The binder covers a largely helical surface of a bacterial PIN domain-containing protein. Aromatic and aliphatic side chains form a hydrophobic patch there, bordered by loops that offer acidic residues and exposed backbone.

Target sequence: MILVDTNIIIDFWKQPSEKYKKVFMNEDIAICGIVIAELIHGAKTEKEIKKIIEALDCFTFLNISEKDWFEIGKLLNKLKNKGLNFPFQDGVLSYLAIKNNFAIWTNDKHFDLIQKNIQKLKIYKID

Starting design, a 66-residue minibinder: SMDTTGYNFKFPWLDPNGDLVDLWTDKDFTAFKYLSPDDGEIYVVPPTDELIKKGKEARDRFLDFQ

The two are predicted to dock like this:
Amino acid sequence: MILVDTNIIIDFWKQPSEKYKKVFMNEDIAICGIVIAELIHGAKTEKEIKKIIEALDCFTFLNISEKDWFEIGKLLNKLKNKGLNFPFQDGVLSYLAIKNNFAIWTNDKHFDLIQKNIQKLKIYKID
Amino acid sequence: SMDTTGYNFKFPWLDPNGDLVDLWTDKDFTAFKYLSPDDGEIYVVPPTDELIKKGKEARDRFLDFQ
């Protein structure tokens, strides 16, 4: 299963491509609360918020429990002790991907550096 | 709405009490699974023609968002 980064969805909605469309149609896709929150934060109207929520109903949704927040904090602390400071949202996505053995679909180079330090992290490469 | 396990398909990320749950499906919408926060049990809703149709309609809204 593929855990998708917010910017992949934003880029697809701005400029739909057949390559991205094939992935969304042919792969099992998951999102988490970070992705939902970021998409809603970028919305301009309540009507757009409703449209976003209704468009996301087709995906697996990964909830974040109290235990998960504790483990995300530990993950980010471990990376910091290696001299690596990542945005909090990158830690959330990385943790969820590792926990569920999913591949992250993203264009963000931060995840390549995280993977170098946490080899269990899988990155989905289109093509 | 589907009431086979107390599941309300009106908003598939919510249990009957309105709490967010992990909701798992697949590209063909062959099943829906959620972990209830109330009792910690995994509930499976087998596919019906209505559930598959709702899943496909949601994907169409995603693909045709603009």
């Amino acid at each position: 299963m593929i855990l998708v980064d917010t910017n992949i969805i934003i880029d697809f909605w701005k400029q739909p491509s057949e390559k991205y469309k094939k992935v969304f149609m042919n792969e099992d896709i998951a999102i988490c609360g970070i992705v939902i929150a970021e998409l809603i934060h970028g919305a301009k109207t309540e009507k757009e918020i409703k449209k976003i929520i209704e468009a996301l109903d087709c995906f697996t949704f990964l909830n974040i429990s109290e235990k998960d927040w504790f483990e995300i904090g530990k993950l980010l602390n471990k990376l910091k002790n290696k001299g690596l400071n990542f945005p909090f949202q990158d830690g959330v996505l990385s943790y969820l991907a590792i926990k569920n053995n999913f591949a992250i679909w993203t264009n963000d180079k931060h995840f390549d550096l995280i993977q170098k330090n946490i080899q269990k992290l899988k990155i989905y490469k289109i093509d | 709405s589907m009431d086979t396990t107390g599941y309300n398909f009106k908003f598939p990320w919510l249990d009957p009490n309105g709490d967010l749950v992990d909701l798992w499906t697949d590209k063909d919408f062959t099943a829906f699974k959620y972990l209830s926060p109330d009792d910690g049990e995994i509930y499976v809703v087998p596919p019906t023609d209505e559930l598959i149709k709702k899943g496909k309609e949601a994907r169409d809204r995603f693909l045709d968002f603009q």

Every structure and binding outcome here is a computed prediction, with no measurement behind it. Each round makes one or more changes to the incumbent, the best design so far.

## Round 1: Pro12

Problem: Is changing binder Pro12 to Lys bad news for binding?

Solution: Yes, predicted binding suffers badly. Pro12, in the first strand, rests against target Asp57. Lysine might seem a natural partner for that acid, but the variant cannot be placed reliably on the target. Proline's rigid ring may help shape the strand. The starting design stays.

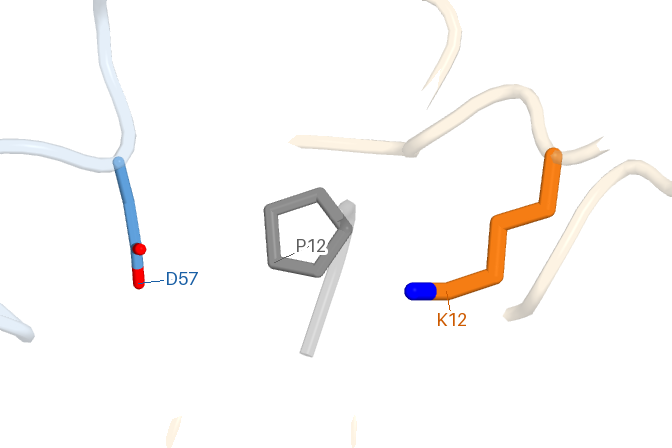
Pro12 to Lys, overlaid on the earlier pose near target Asp57, with the old side chain gray, the new one orange and the target's residues blue. The close-ups each come from a single predicted structure, whose polar contacts are dashed; the description keeps to bonds found in a majority of the models.

## Round 2: Phe62, Leu63 and Phe65

Problem: Would changing binder Phe62 to Leu, Leu63 to Phe and Phe65 to Trp tighten or loosen the grip?

Solution: Tighten it, by prediction, and all three changes carry forward. In the binder's helix, Leu62 stays on the hydrophobic patch but gives up target Ile9 and Leu56, while Phe63 adds target Phe24. In the following loop, Trp65 trades target Ala55 for Glu48.

The pose also shifts. Binder Gly6 and Asn8 gain hydrogen bonds to the target's Asn26 to Asp28 stretch, and binder Thr25 loses its bond to target Thr60. This round alone cannot credit any single change.

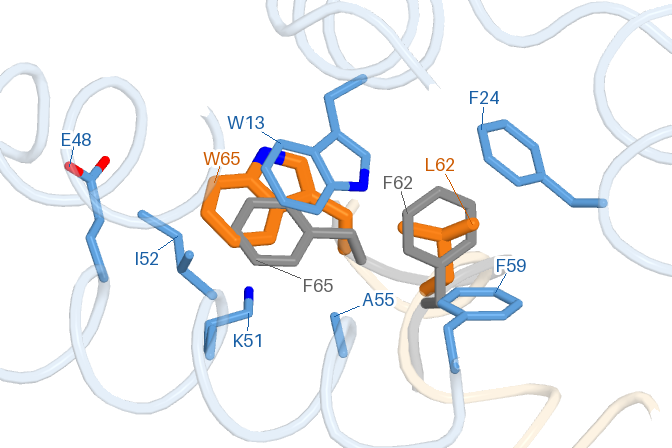
Phe62 to Leu and Phe65 to Trp, with target Trp13, Phe24, Glu48, Lys51, Ile52, Ala55 and Phe59.

## Round 3: Trp65

Problem: Which binds more tightly, the variant taking binder Trp65 to Phe or the incumbent?

Solution: The incumbent is predicted to, so Trp65 stays. Either ring contacts target Trp13, Lys51 and Ile52, but phenylalanine touches Ala55 in place of Glu48. Farther off, binder Asn8 rearranges its hydrogen bonds and binder Phe9 loses target Phe59. The larger indole probably fills this site better, and this isolated reversal suggests that it helped in round 2.

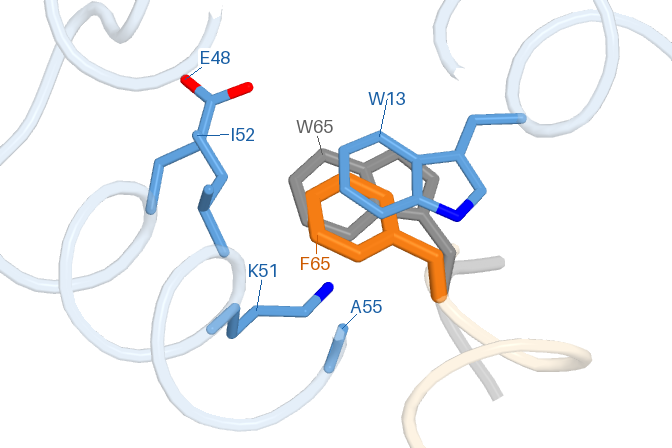
Trp65 to Phe, with target Trp13, Glu48, Lys51, Ile52 and Ala55.

## Round 4: Arg59

Problem: What's the likely effect of changing binder Arg59 to Gln?

Solution: A large predicted loss in binding, so Arg59 stays. This helix residue lies against target Met25, and the glutamine variant yields no dependable bound model. Arginine's length or charge may matter, though that contact hardly explains so large a loss.

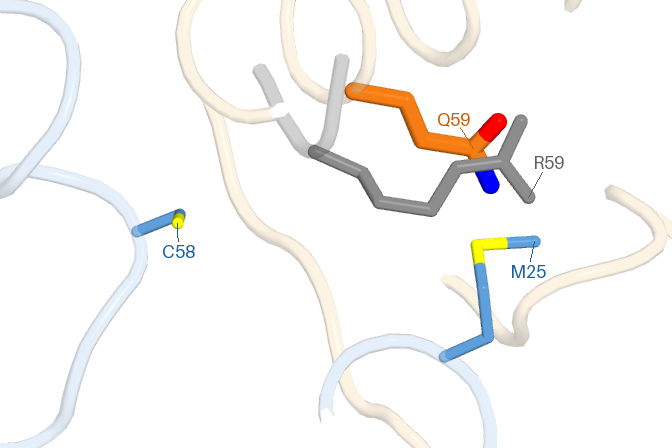
Arg59 to Gln, beside target Met25 and Cys58.

## Round 5: Lys10

Problem: How does changing binder Lys10 to Glu affect binding?

Solution: It sharply erodes predicted binding, and the change is dropped. From the first strand, Lys10 forms a salt bridge with target Asp57, hydrogen-bonds to that residue's backbone, and pairs backbone to backbone with target Cys58. With glutamate, no convincing complex emerges, plausibly because one negative charge now faces another.

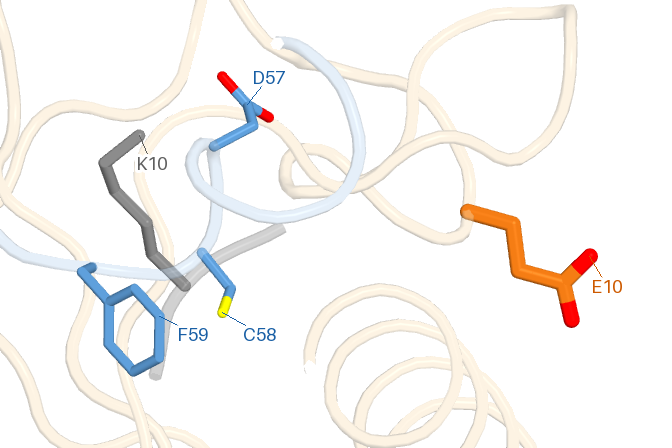
Lys10 to Glu, overlaid on the earlier pose beside target Asp57, Cys58 and Phe59.

## Round 6: Lys10 again

Problem: What's the binding verdict on changing binder Lys10 to Arg?

Solution: Indifferent: no real change is predicted, and Lys10 stays. Arginine keeps the backbone pairing with target Cys58 and the hydrogen bond to the Asp57 backbone. It loses the salt bridge but reaches the backbone of target Phe59. The exchange appears even, suggesting that either long, positive side chain suits this spot.

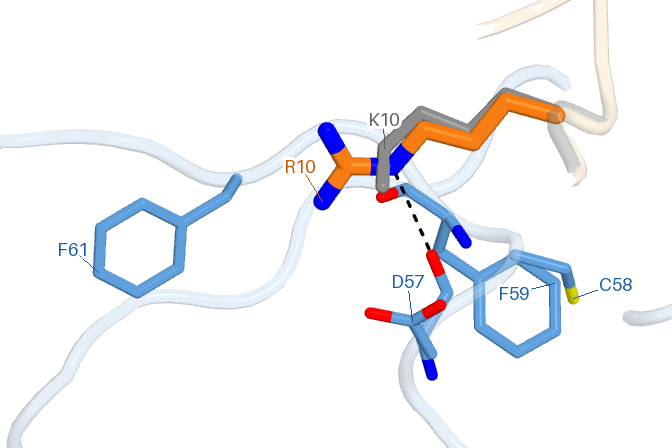
Lys10 to Arg, with target Asp57, Cys58, Phe59 and Phe61.

## Round 7: Asn8, Phe9 and Trp24

Problem: Is it bad news to change binder Asn8 to Tyr, Phe9 to Tyr and Trp24 to Ser?

Solution: Yes, computed binding suffers greatly, and none is kept. In the incumbent's strands, Asn8 hydrogen-bonds to target Asn26, Glu27 and Asp28, Phe9 nestles against target Met25, Cys58 and Phe59, and Trp24 covers target Thr60. The variant's placement is uncertain. Crowding, a buried hydroxyl or the loss of a large ring could each be responsible.

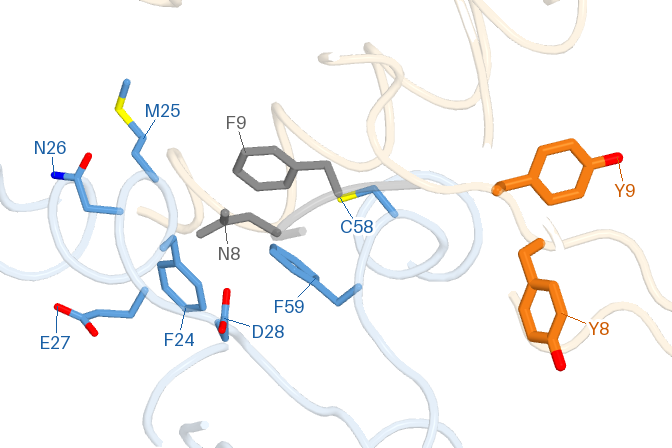
Asn8 to Tyr and Phe9 to Tyr, overlaid on the earlier pose near target Phe24 through Asp28, Cys58 and Phe59.

## Round 8: Phe9

Problem: Would changing binder Phe9 to Leu tighten or loosen the grip?

Solution: Loosen it considerably, the prediction says, so Phe9 stays. Its ring spans target Met25 on one side and Cys58 and Phe59 on the other. Leucine is also hydrophobic, yet the variant finds no well-defined position on the target. The site seems to need the reach and flat shape of the ring.

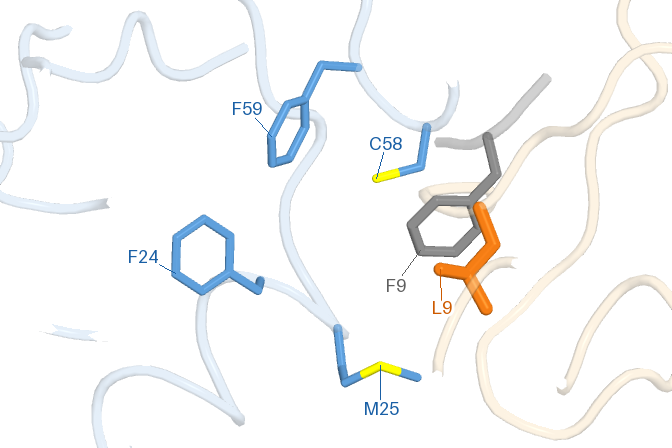
Phe9 to Leu, among target Phe24, Met25, Cys58 and Phe59.

## Round 9: Gly6, Asn8 and Trp65

Problem: Which binds more tightly, the incumbent or a variant changing binder Gly6 to Phe, Asn8 to Leu and Trp65 to Met?

Solution: The incumbent, by a wide predicted margin, and it stays. The backbone of Gly6, in a binder loop, hydrogen-bonds to target Asp28, next to the bonds made by binder Asn8. The variant gives no trustworthy pose. Leucine cannot replace asparagine's side-chain bonds, phenylalanine may strain the loop, and methionine removes the ring beside target Trp13, but these effects cannot be separated.

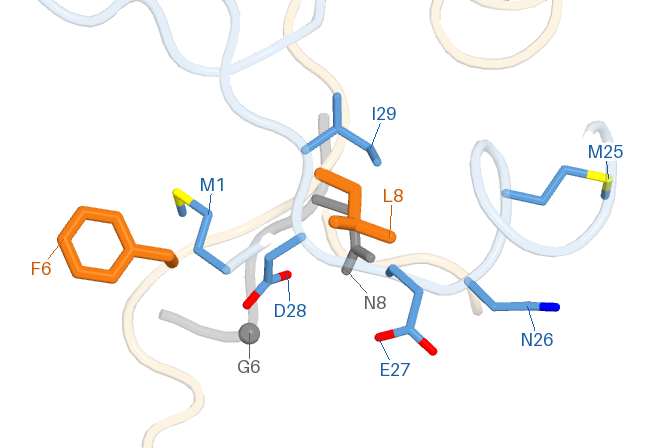
Asn8 to Leu and Gly6 to Phe, overlaid on the earlier pose near target Met1 and Met25 through Ile29.

## Round 10: Lys27

Problem: What's the likely effect of changing binder Lys27 to Ile?

Solution: A steep loss in binding is expected, so Lys27 remains. This loop residue leans on target Asn26, and with isoleucine the bound arrangement becomes unclear. A branched, nonpolar side chain may suit this polar edge poorly, but the contacts do not settle the cause.

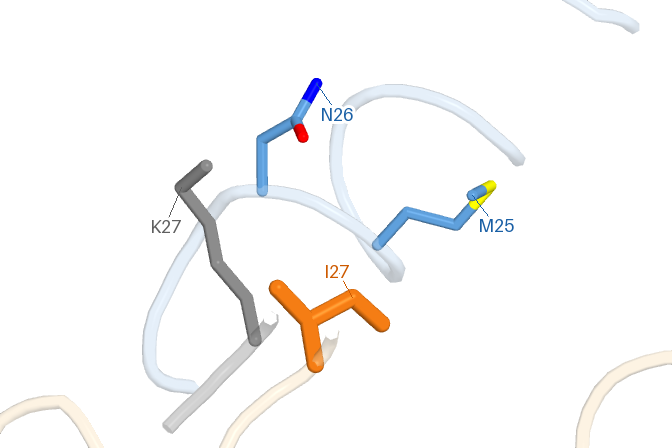
Lys27 to Ile, beside target Met25 and Asn26.

## Round 11: Phe63

Problem: Briefly, what does changing binder Phe63 to Tyr do to binding?

Solution: It severely erodes modelled binding and is not kept. From the helix, Phe63 contacts target Phe12, Lys21, Phe24 and Met25. Tyrosine adds only a hydroxyl, yet the variant has no reliable fit. There may be no room or hydrogen-bond partner for that group in these mostly nonpolar surroundings.

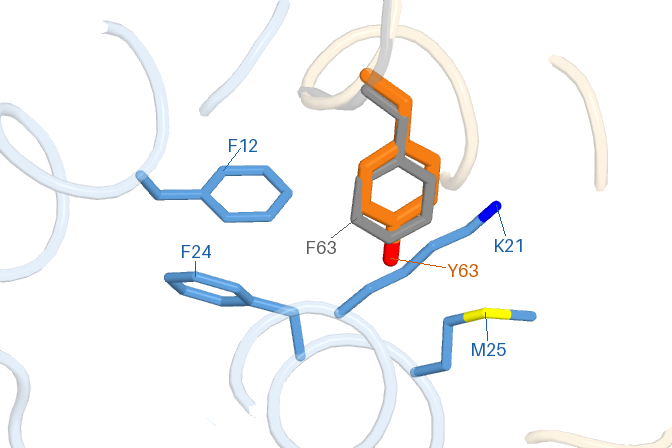
Phe63 to Tyr, with target Phe12, Lys21, Phe24 and Met25.

## Round 12: Arg61, Leu62 and Asp64

Problem: What's the verdict on changing binder Arg61 to Lys, Leu62 to Asp and Asp64 to Ser?

Solution: Unfavorable: predicted binding is much weaker, and the incumbent stands. In its helix, Arg61 rests on target Glu54 and Leu62 sits among target Phe12, Trp13, Phe24, Ala55 and Phe59. Binder Asp64, just past the helix, only grazes target Lys51. The variant cannot be positioned with confidence. Burying a charge at position 62 is the likeliest cause, although that change is not tested alone.

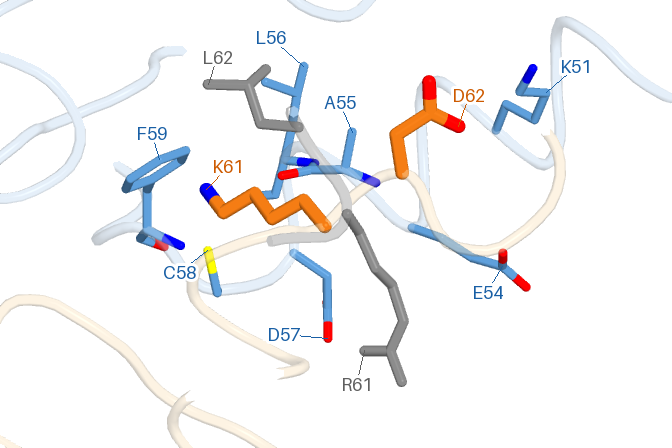
Leu62 to Asp and Arg61 to Lys, overlaid on the earlier pose near target Lys51 and Glu54 through Phe59.

## Round 13: Leu62

Problem: Is changing binder Leu62 to Phe bad news for binding?

Solution: No, good news: predicted binding rises, and Phe62 carries forward. The restored ring keeps leucine's contacts, including the backbone hydrogen bond to target Trp13, and reaches target Leu56. Binder Trp65 moves from target Glu48 to Ala55, and binder Gln66 gains a hydrogen bond to the backbone of target Lys14. Fuller packing probably explains the gain, and round 2 may have succeeded despite its leucine.

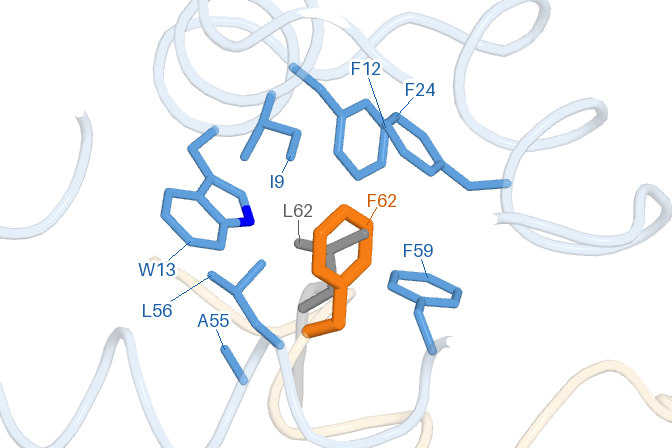
Leu62 to Phe, among target Ile9, Phe12, Trp13, Phe24, Ala55, Leu56 and Phe59.

## Round 14: Phe9 again

Problem: Would changing binder Phe9 to Thr tighten or loosen the grip?

Solution: Loosen it greatly, as modelled, so Phe9 stays. Threonine merely brushes target Cys58 and loses Met25 and Phe59, while binder Arg59 also leaves target Met25. New contacts elsewhere, such as binder Phe62 with target Ile9, do not compensate. As with leucine, a smaller side chain seems unable to fill the ring's place.

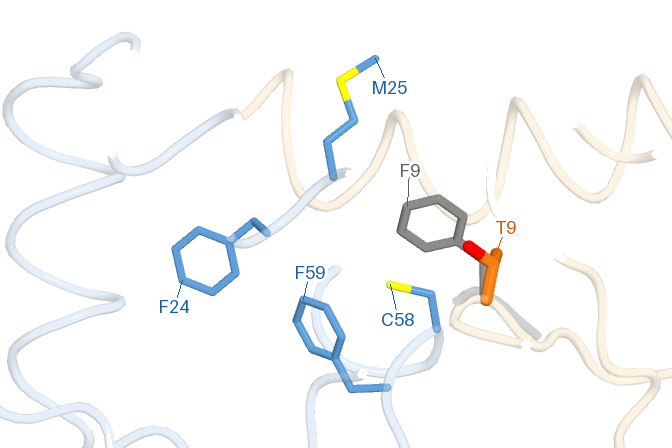
Phe9 to Thr, with target Phe24, Met25, Cys58 and Phe59.

## Round 15: Phe63 again

Problem: Which binds more tightly, the variant taking binder Phe63 to Val or the incumbent?

Solution: The variant is predicted to, and it becomes the incumbent. Valine keeps target Lys21 and Met25 but gives up Phe12 and Phe24, while neighboring binder Phe62 now reaches target Ile9. Less bulk at position 63 may let that ring settle better, a reading that also fits the loss with the larger tyrosine.

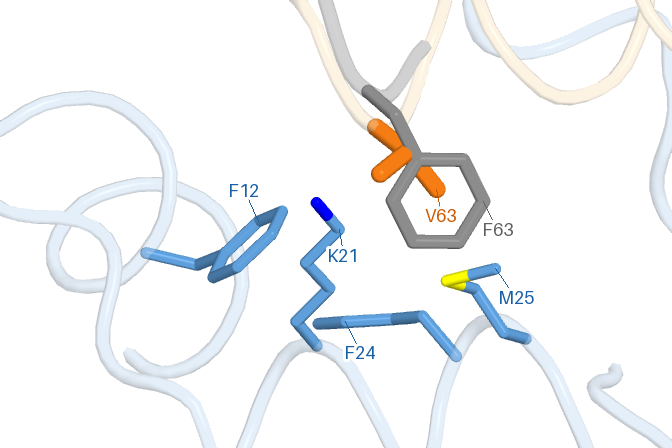
Phe63 to Val, with target Phe12, Lys21, Phe24 and Met25.

## Round 16: Asn8

Problem: What's the likely effect of changing binder Asn8 to Arg?

Solution: A large loss in computed binding, so Asn8 stays. Arginine keeps the hydrogen bonds to the backbone of target Asn26 and Glu27, lies along that stretch, and replaces the hydrogen bond to Asp28 with a salt bridge. These seemingly favorable contacts do not explain the loss. Compact asparagine may simply fit with less strain.

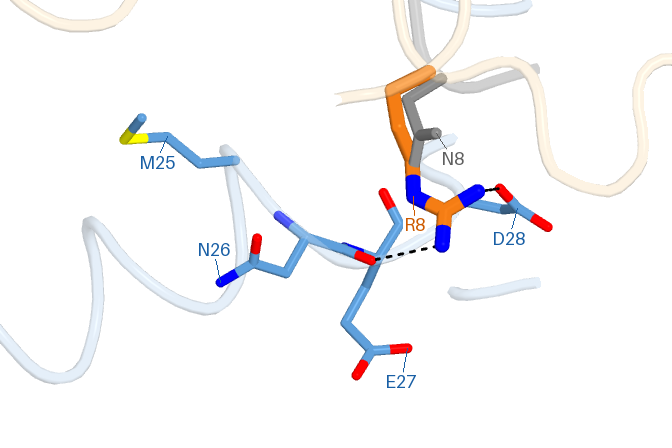
Asn8 to Arg, beside target Met25, Asn26, Glu27 and Asp28.

## What the target wants

The best design comes from round 15 and is predicted to bind far better than the start. Its net changes are Leu63 to Val and Phe65 to Trp.

Final sequence: SMDTTGYNFKFPWLDPNGDLVDLWTDKDFTAFKYLSPDDGEIYVVPPTDELIKKGKEARDRFVDWQ

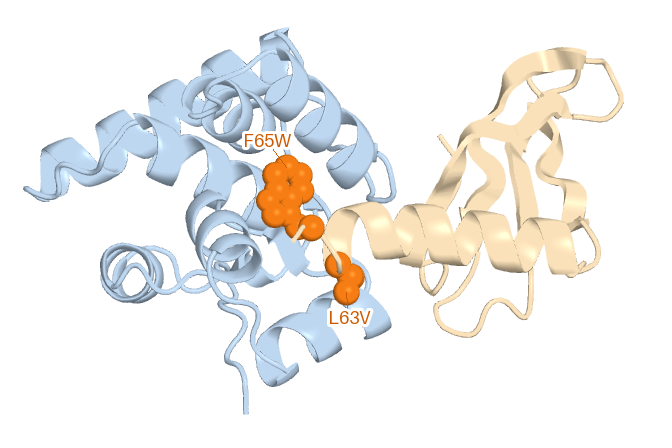
The whole final complex, with the target pale blue, the binder pale orange and the side chains that differ from the start as orange spheres.

The predictions favor aromatic anchors at binder positions 9, 62 and 65. Phe62 fills the patch around target Phe12, Trp13 and Phe24, Trp65 lies against target Trp13, Lys51 and Ile52, and Phe9 spans target Met25, Cys58 and Phe59. At binder position 63, small, nonpolar valine does better than either ring tried.

Along the polar rim, they favor compact Asn8 bonding to the target's Asn26 to Asp28 stretch, and lysine or arginine at binder position 10 near target Asp57. Binder Pro12, Lys27 and Arg59 are best retained, though each faces only one alternative.

They disfavor smaller side chains at the anchors, an acid at position 10, tyrosine at 63, arginine at 8 and, less certainly, a charge at 62. Throughout, how well a side chain fits appears to matter more than how many contacts it makes.